The target is antitermination protein Q from Alteromonas.

Target sequence: MKDVNQDTSETETLLNEWGKWARMGLGLNIGRGDSNNVYFINDDMALLIDRLVAELKRDRPLLASIVVMYYRSDYNYPMLANALKIGETKARSLHKSAICWIDGALVGFTLEVNIA

Starting antibody Fv, numbered sequentially along each chain: VH: EVKLVESGGGLGQPGGSLRLSCATSGFRFYMLTMNWARQPPGKALEWLGFINSQLNSETTEYSASVKGRFTISRDNSQGILYLQMNTLRAEDSATYYCARMENPPLDYWGQGTSVTVSS VL: DVLMTQTPLSLPVSLGDQASISCRFSQSLLGSENKNNFEWYLQKSGQSPKLLIYKISNRASGVPDRFSGSGSGTDFTLKISRVEAEDLGVYYCFQSVYLPLTFGGGTKLEIK

Predicted structure:
């Protein structure tokens, strides 16, 4: 197992692309971008993130809310703090915890594929 | 520390082939989109193509100048990016760079490897 | 393809001058969720390019605050408030909004 204290910036990048994917899909159009648009997330990966967020919601609903609000609804920390009635420092901490949970799930998926 | 090191450059013949490698370390290679770019002597940078992360099915995109002749691939277990260059032309003479992409910036680049295709 | 015109091609300056470099696109980037995927790079002589500005206006780590990026849609600008010797080299803009990804033609910042 690689060092679990690695930077999670890769997972945050993917979550940003997931948020964009979700907003493009609101009109029920397949492939919101034309053939010219750059695609940084495919549908299968975005749907996997949907399932991970649903799983997170079952076990840790506050963390799931933060993920949805931050990445899909484009909330910043003051908006999260206000909506959830928590301090900004706690909002940042919970946001980091949510990213780490999703990162761990993605690492587990990758290890399963590579080992099997 | 993030490192990218290109190798495999050298002299090629028109119509021939050459394979470039980009060895990486210091980051989770399999999670990131990787790019190739080139720079002919005294000229501007040219984007050649990318290969998406393992998580995004390693899909590829290419510039029109190399599409059908060049193939980007990756070995995620060794952290190595490849550029297979077929049907070489004189205009392919350039310094070739690999760069990692952390959507969107190409935040780390290799030192480059020089390719010369004899005319 | 999105055509990108970077100007000027050569920018001679004296040290301490303000410098301004422009990239203009044939089509607005505002039609995409990736509309902010625009960067500036500096390539010093004999070196690989290095990231200066990402997502239009964010300075990369270690980049001095005399560098600023701005713009939207079709017009983007890099400004250097006070040019220093370490700033000399070739500047490139880059977009990753539309395929193919493209660099600008470059601007050589040099001493007059």

Every structure and outcome here is computed rather than measured, by comparing predicted interfaces.

## A hydroxyl in CDR-L3

What does light Tyr98Phe do? Predicted affinity is essentially unchanged, so the starting design stays as the template. Either ring rests against the target's Asn36 and Asn37, suggesting that the hydroxyl adds little.

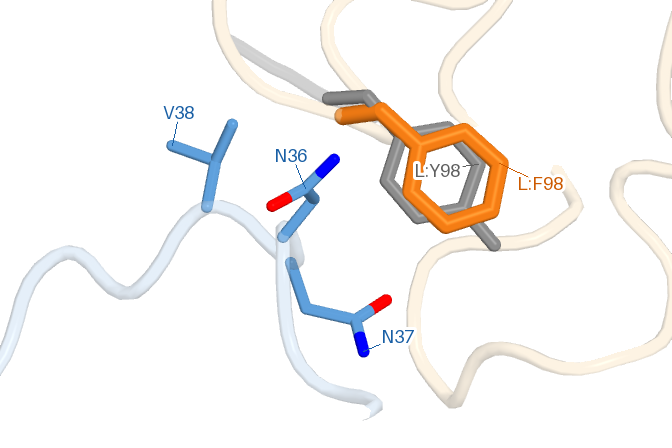
Light Tyr98Phe beside target Asn36, Asn37 and Val38, with the old side chain gray, the new one orange and the target blue. The close-ups each come from a single predicted structure, whose polar contacts are dashed; only those that persist from model to model count as bonds in the text.

## A shorter acid

How does heavy Glu102Asp fare? It ranks about level with the template and is not kept. In CDR-H3, glutamate hydrogen-bonds to target Ser9 but sits near the like-charged Glu10. Aspartate avoids that neighbor and bonds to Thr13 instead, apparently an even trade.

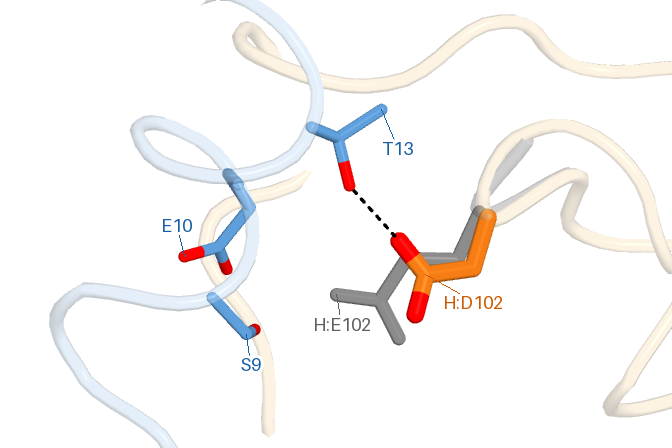
Heavy Glu102Asp near target Ser9, Glu10 and Thr13.

## Both third loops

What about heavy Met101Leu + heavy Glu102Lys + light Tyr98Phe? This candidate outperforms in silico and becomes the template. Leucine preserves methionine's contact with target Phe40, while lysine lies against Ser9 and puts a positive charge where an acid had been close to Glu10. Since light Tyr98Phe was neutral alone, the heavy pair probably accounts for the gain, though their shares are unknown.

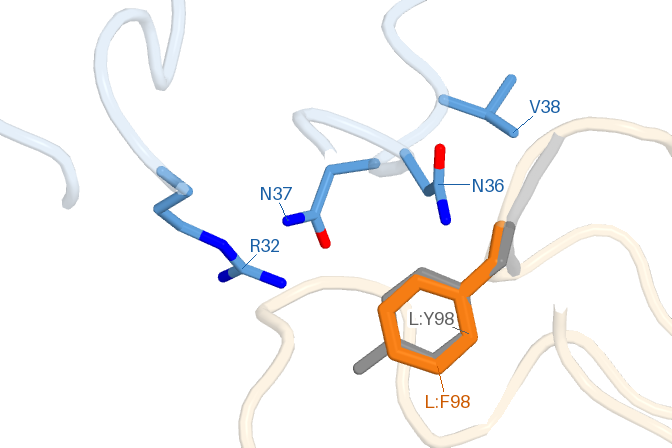
Light Tyr98Phe with target Arg32, Asn36, Asn37 and Val38.

## CDR-H2 and CDR-L3

Where does heavy Gln54Asn + heavy Leu55Ala + light Leu101Gln land? It lands far below the template in the predicted ranking. The shorter heavy side chains lose the hydrogen bond to target Asn114 and the hydrophobic contact with Met45, and the polar light Gln101 gives up Val38. The binder shifts, and CDR-H1 loses contacts too.

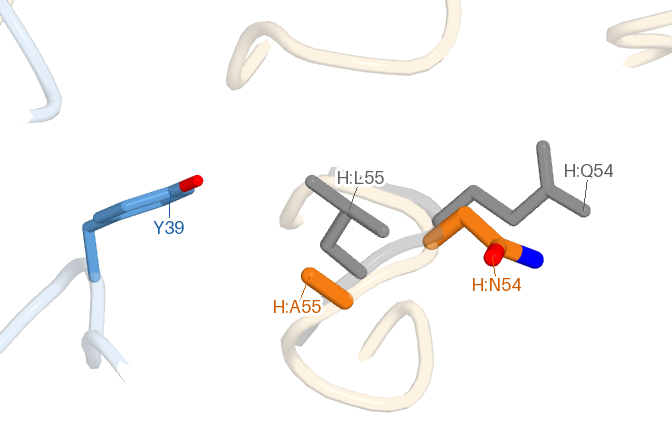
Heavy Leu55Ala and Gln54Asn near target Tyr39, with the old binder laid onto the new pose.

## Aliphatic replacements

How does heavy Phe50Ile + heavy Lys102Ile + light Phe98Leu compare? Predicted affinity is lower. Heavy position 50 loses target Val38 and Phe40, heavy 102 leaves Ser9 and only grazes Thr13, and light 98 keeps Asn36 but not Asn37. The pose moves, perhaps because smaller side chains cannot cover what the flat rings did.

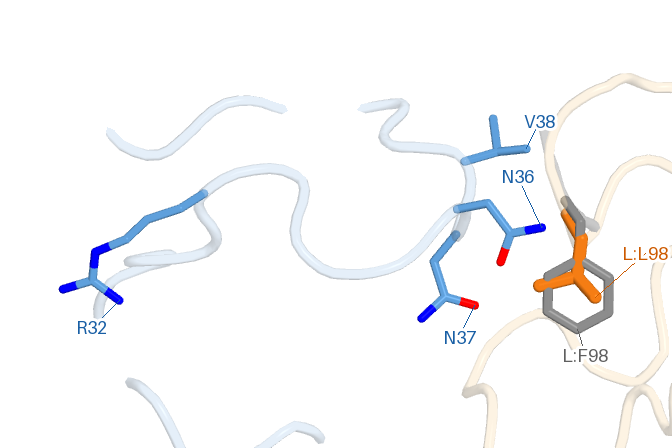
Light Phe98Leu beside target Arg32, Asn36, Asn37 and Val38.

## A serine and two lysines

What follows from heavy Tyr30Ser + heavy Met31Lys + heavy Asp107Lys? The candidate ranks much worse, and the prediction cannot place it reliably. In the template, CDR-H1 lays Tyr30 against target Thr110 and Met31 against Glu10 and Thr11. Losing that packing may matter, as may reversing the charge of heavy Asp107, although it has no stable target contact.

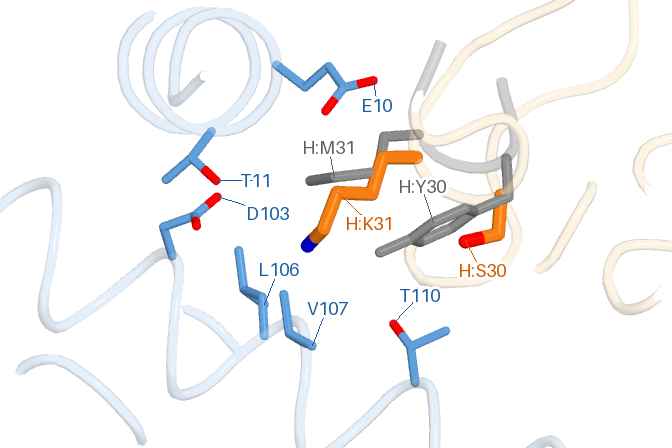
Heavy Met31Lys and Tyr30Ser near target Glu10, Thr11 and Thr110.

## Three packing positions

What happens with heavy Tyr30Ile + heavy Leu55Lys + light Leu101Phe? It scores far below the template, with no dependable binding geometry. The original residues meet target Thr110, Met45 and Val38, respectively. A charge beside methionine or a bulky ring beside valine could be unwelcome, but neither is tested alone.

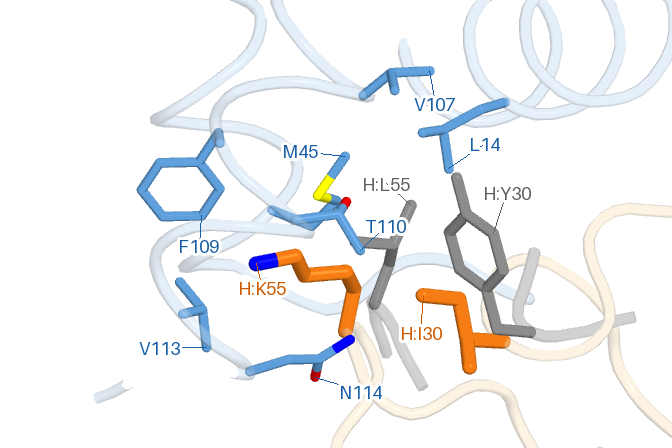
Heavy Leu55Lys and Tyr30Ile near target Leu14, Met45 and Thr110.

## Polar to hydrophobic

How does heavy Gln54Leu + heavy Arg100Leu + light Asn37Val perform? It underperforms badly in silico, and its placement is uncertain. Leucine cannot make heavy Gln54's hydrogen bond to target Asn114. Heavy Arg100 has no lasting target contact and light Asn37 only brushes Lys20, so any role they have may lie in shaping the antibody's loops.

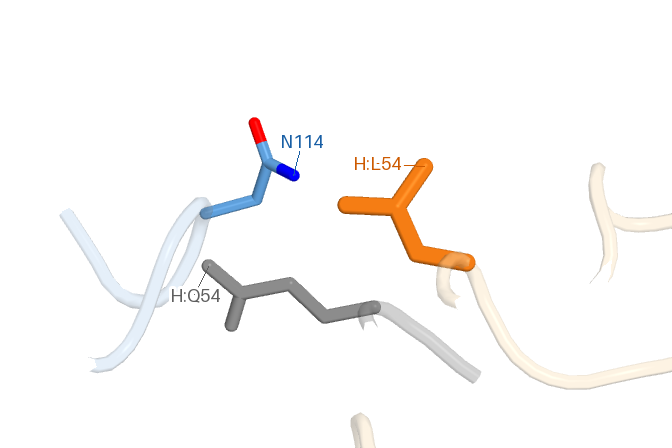
Heavy Gln54Leu beside target Asn114.

## Loop backbones

What comes of heavy Thr33Pro + heavy Pro105Glu + light Gly31His? Predicted affinity is higher, and all three mutations enter the template. Proline in CDR-H1 touches target Phe40 as threonine did, while the other two positions make no stable target contact before or after.

The new contacts come from other residues: heavy Leu32 reaches target Thr13, and heavy Asn52 meets Phe40 and hydrogen-bonds to its backbone. Proline and glycine strongly influence backbone shape, so the loops may have settled differently, but no single mutation can be credited.

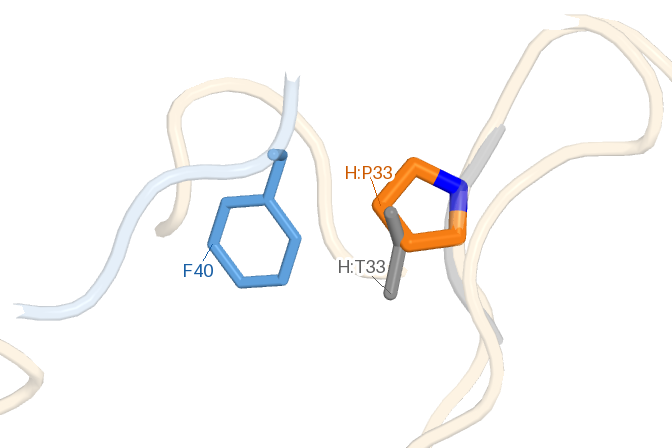
Heavy Thr33Pro against target Phe40.

## Across three loops

Where does heavy Arg28Asn + heavy Ser57Leu + light Leu99Lys rank? It ranks far worse, without a trustworthy predicted complex. Heavy Arg28 had formed salt bridges with target Glu10 and Asp103, which neutral asparagine cannot replace. The other mutations remove the hydroxyl that bonded to target Asn42 and put a charge where leucine met Val38.

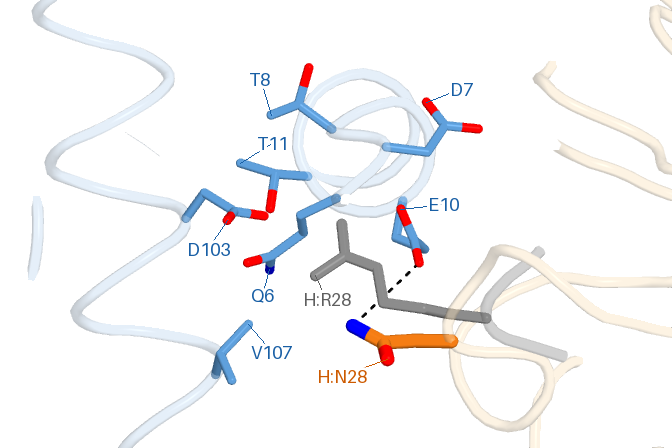
Heavy Arg28Asn near target Asp7, Glu10 and Asp103.

## Two added rings

What is the effect of heavy Met31Tyr + heavy Asn52Phe + light His31Ser? Predicted affinity is much lower. Tyrosine extends to target Leu14 and Leu106, and phenylalanine to Ile30, Ile41 and Asn42, while light Ser31 still makes no stable contact.

However, the binder shifts. Heavy positions 52 and 56 lose their hydrogen bonds to the target's Phe40 backbone, and heavy Arg28 loses its Glu10 salt bridge. The extra packing seems a poor exchange for these polar links.

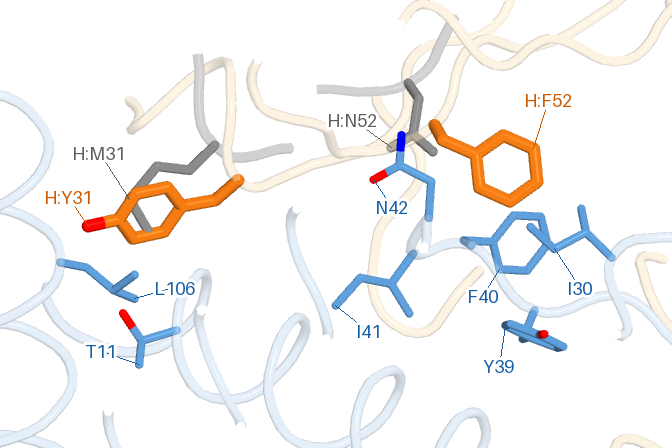
Heavy Met31Tyr and Asn52Phe near target Thr11, Ile30, Phe40 and Leu106.

## Around target Val38

How does heavy Phe50Leu + light Asn34Ile + light Leu99Ile do? It scores below the template. Heavy Leu50 keeps target Phe40 but loses Val38, whereas light Ile99 preserves leucine's contacts. In CDR-L1, isoleucine cannot reproduce Asn34's hydrogen bonds to target Lys20 and the Val38 backbone. Neighboring light Ser32 and Glu33 also lose their bond to target Asn37 and salt bridge with Arg23.

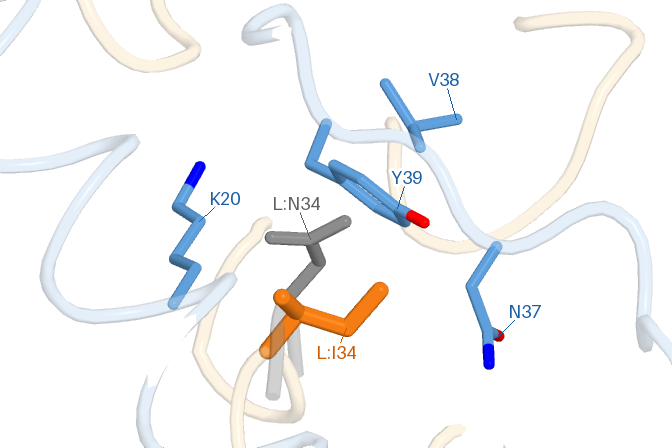
Light Asn34Ile with target Lys20, Asn37, Val38 and Tyr39.

## Serine, glycine and arginine

And heavy Met31Ser + light Asn34Gly + light Phe98Arg? This candidate falls far short of the template in silico. Serine keeps target Glu10 but not Thr11, and glycine gives up the bonds to Lys20 and Val38. Arginine swaps ring packing for a hydrogen bond to target Asn37, which apparently cannot compensate, and the pose changes.

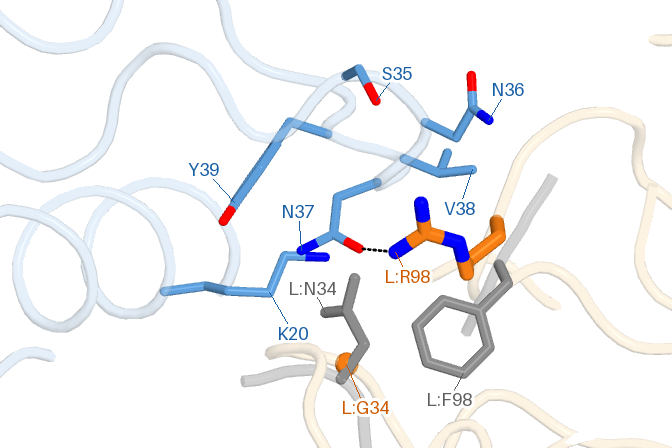
Light Phe98Arg and Asn34Gly near target Lys20, Asn36, Asn37 and Val38.

## A charge facing target Lys20

What does heavy Leu55Ile + light Ser32Phe + light Asn34Asp bring? It ranks worse. Isoleucine holds target Met45 and adds Leu14, but phenylalanine forfeits serine's hydrogen bond to Asn37. Aspartate forms a salt bridge with target Lys20 yet loses the Val38 backbone bond, plausibly because it lacks asparagine's donor group. Light Val97 loses its own bond to Val38 as well.

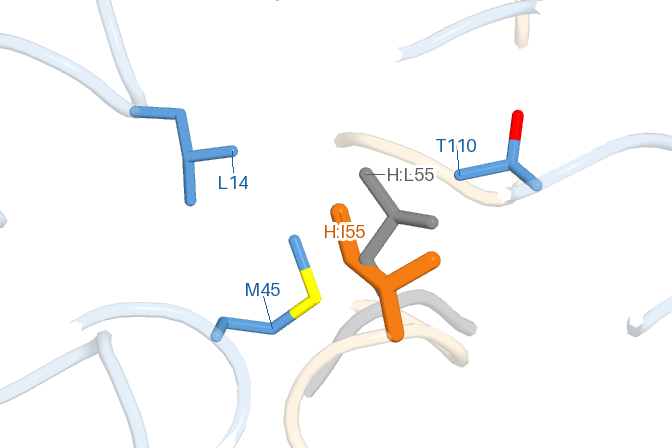
Heavy Leu55Ile near target Leu14, Met45 and Thr110.

## Alanine in CDR-H3

What does heavy Asn103Ala change? Predicted affinity hardly moves, and the template stays. Asparagine only skims target Thr13 and Asn16, while alanine settles against Glu17 and Phe40. The amide seems to have been contributing little.

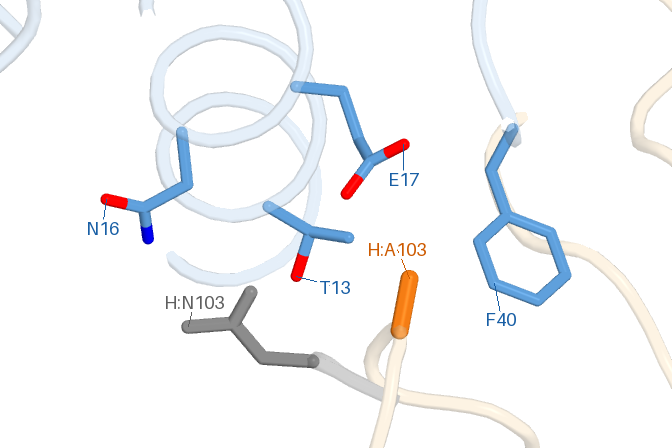
Heavy Asn103Ala with target Thr13, Asn16, Glu17 and Phe40.

## Aspartate in CDR-H3

What does heavy Asn103Asp change? It scores above the template and is kept. Aspartate turns the glancing contacts with target Thr13 and Asn16 into hydrogen bonds, and heavy Lys102 now bonds to Thr13 and the Ser9 backbone. A carboxylate is a stronger acceptor than an amide, which could explain why it helps where alanine makes no difference.

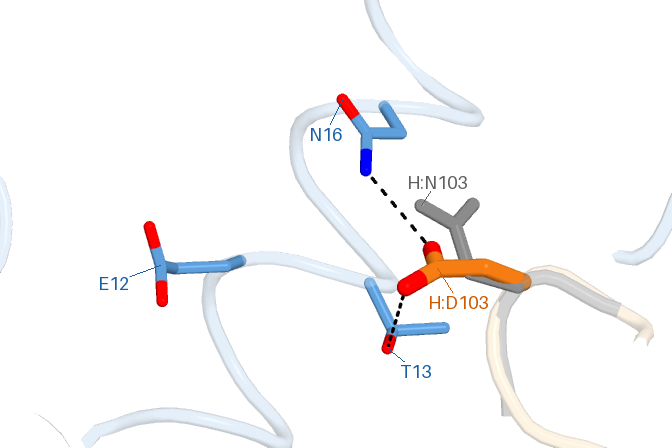
Heavy Asn103Asp beside target Glu12, Thr13 and Asn16.

## What this target wants

The best design ranks far above the start and has a confidently predicted interface. It carries heavy Thr33Pro + Met101Leu + Glu102Lys + Asn103Asp + Pro105Glu and light Gly31His + Tyr98Phe.

Final sequence: VH: EVKLVESGGGLGQPGGSLRLSCATSGFRFYMLPMNWARQPPGKALEWLGFINSQLNSETTEYSASVKGRFTISRDNSQGILYLQMNTLRAEDSATYYCARLKDPELDYWGQGTSVTVSS VL: DVLMTQTPLSLPVSLGDQASISCRFSQSLLHSENKNNFEWYLQKSGQSPKLLIYKISNRASGVPDRFSGSGSGTDFTLKISRVEAEDLGVYYCFQSVFLPLTFGGGTKLEIK

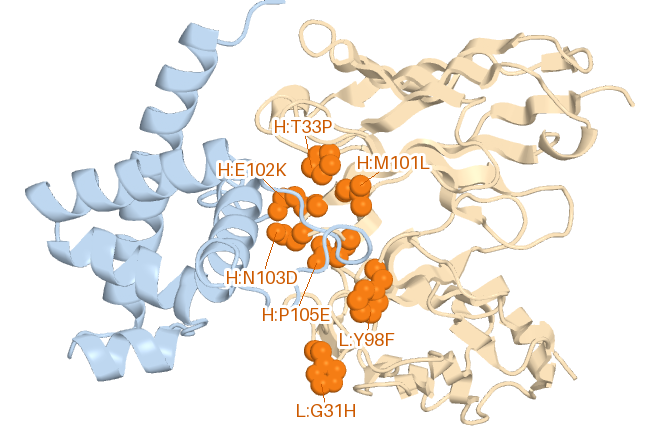
The final complex, with the target pale blue, the binder pale orange and the mutated side chains as orange spheres.

Along the target's N-terminal helix, the predictions favor positive residues at heavy 28 and 102 and aspartate at heavy 103, facing Thr13 and Asn16. On the target loop from Asn36 to Asn42, they favor hydrophobic cover: heavy Pro33, Phe50 and Leu101 around Phe40, light Leu99 and Leu101 at Val38, and an aromatic ring at light 98.

Small polar side chains hydrogen-bond to that same loop, namely heavy Asn52, Asn56 and Ser57 and light Ser32 and Asn34. Heavy Tyr30, Gln54 and Leu55 extend the interface to target Thr110, Asn114 and Met45.

Most of these preferences rest on combined mutations, so individual roles remain inferences. With that caveat, the predictions favor keeping those hydrogen bonds and avoiding smaller rings' stand-ins such as leucine or isoleucine, charges at hydrophobic contacts, and added bulk that displaces the binder.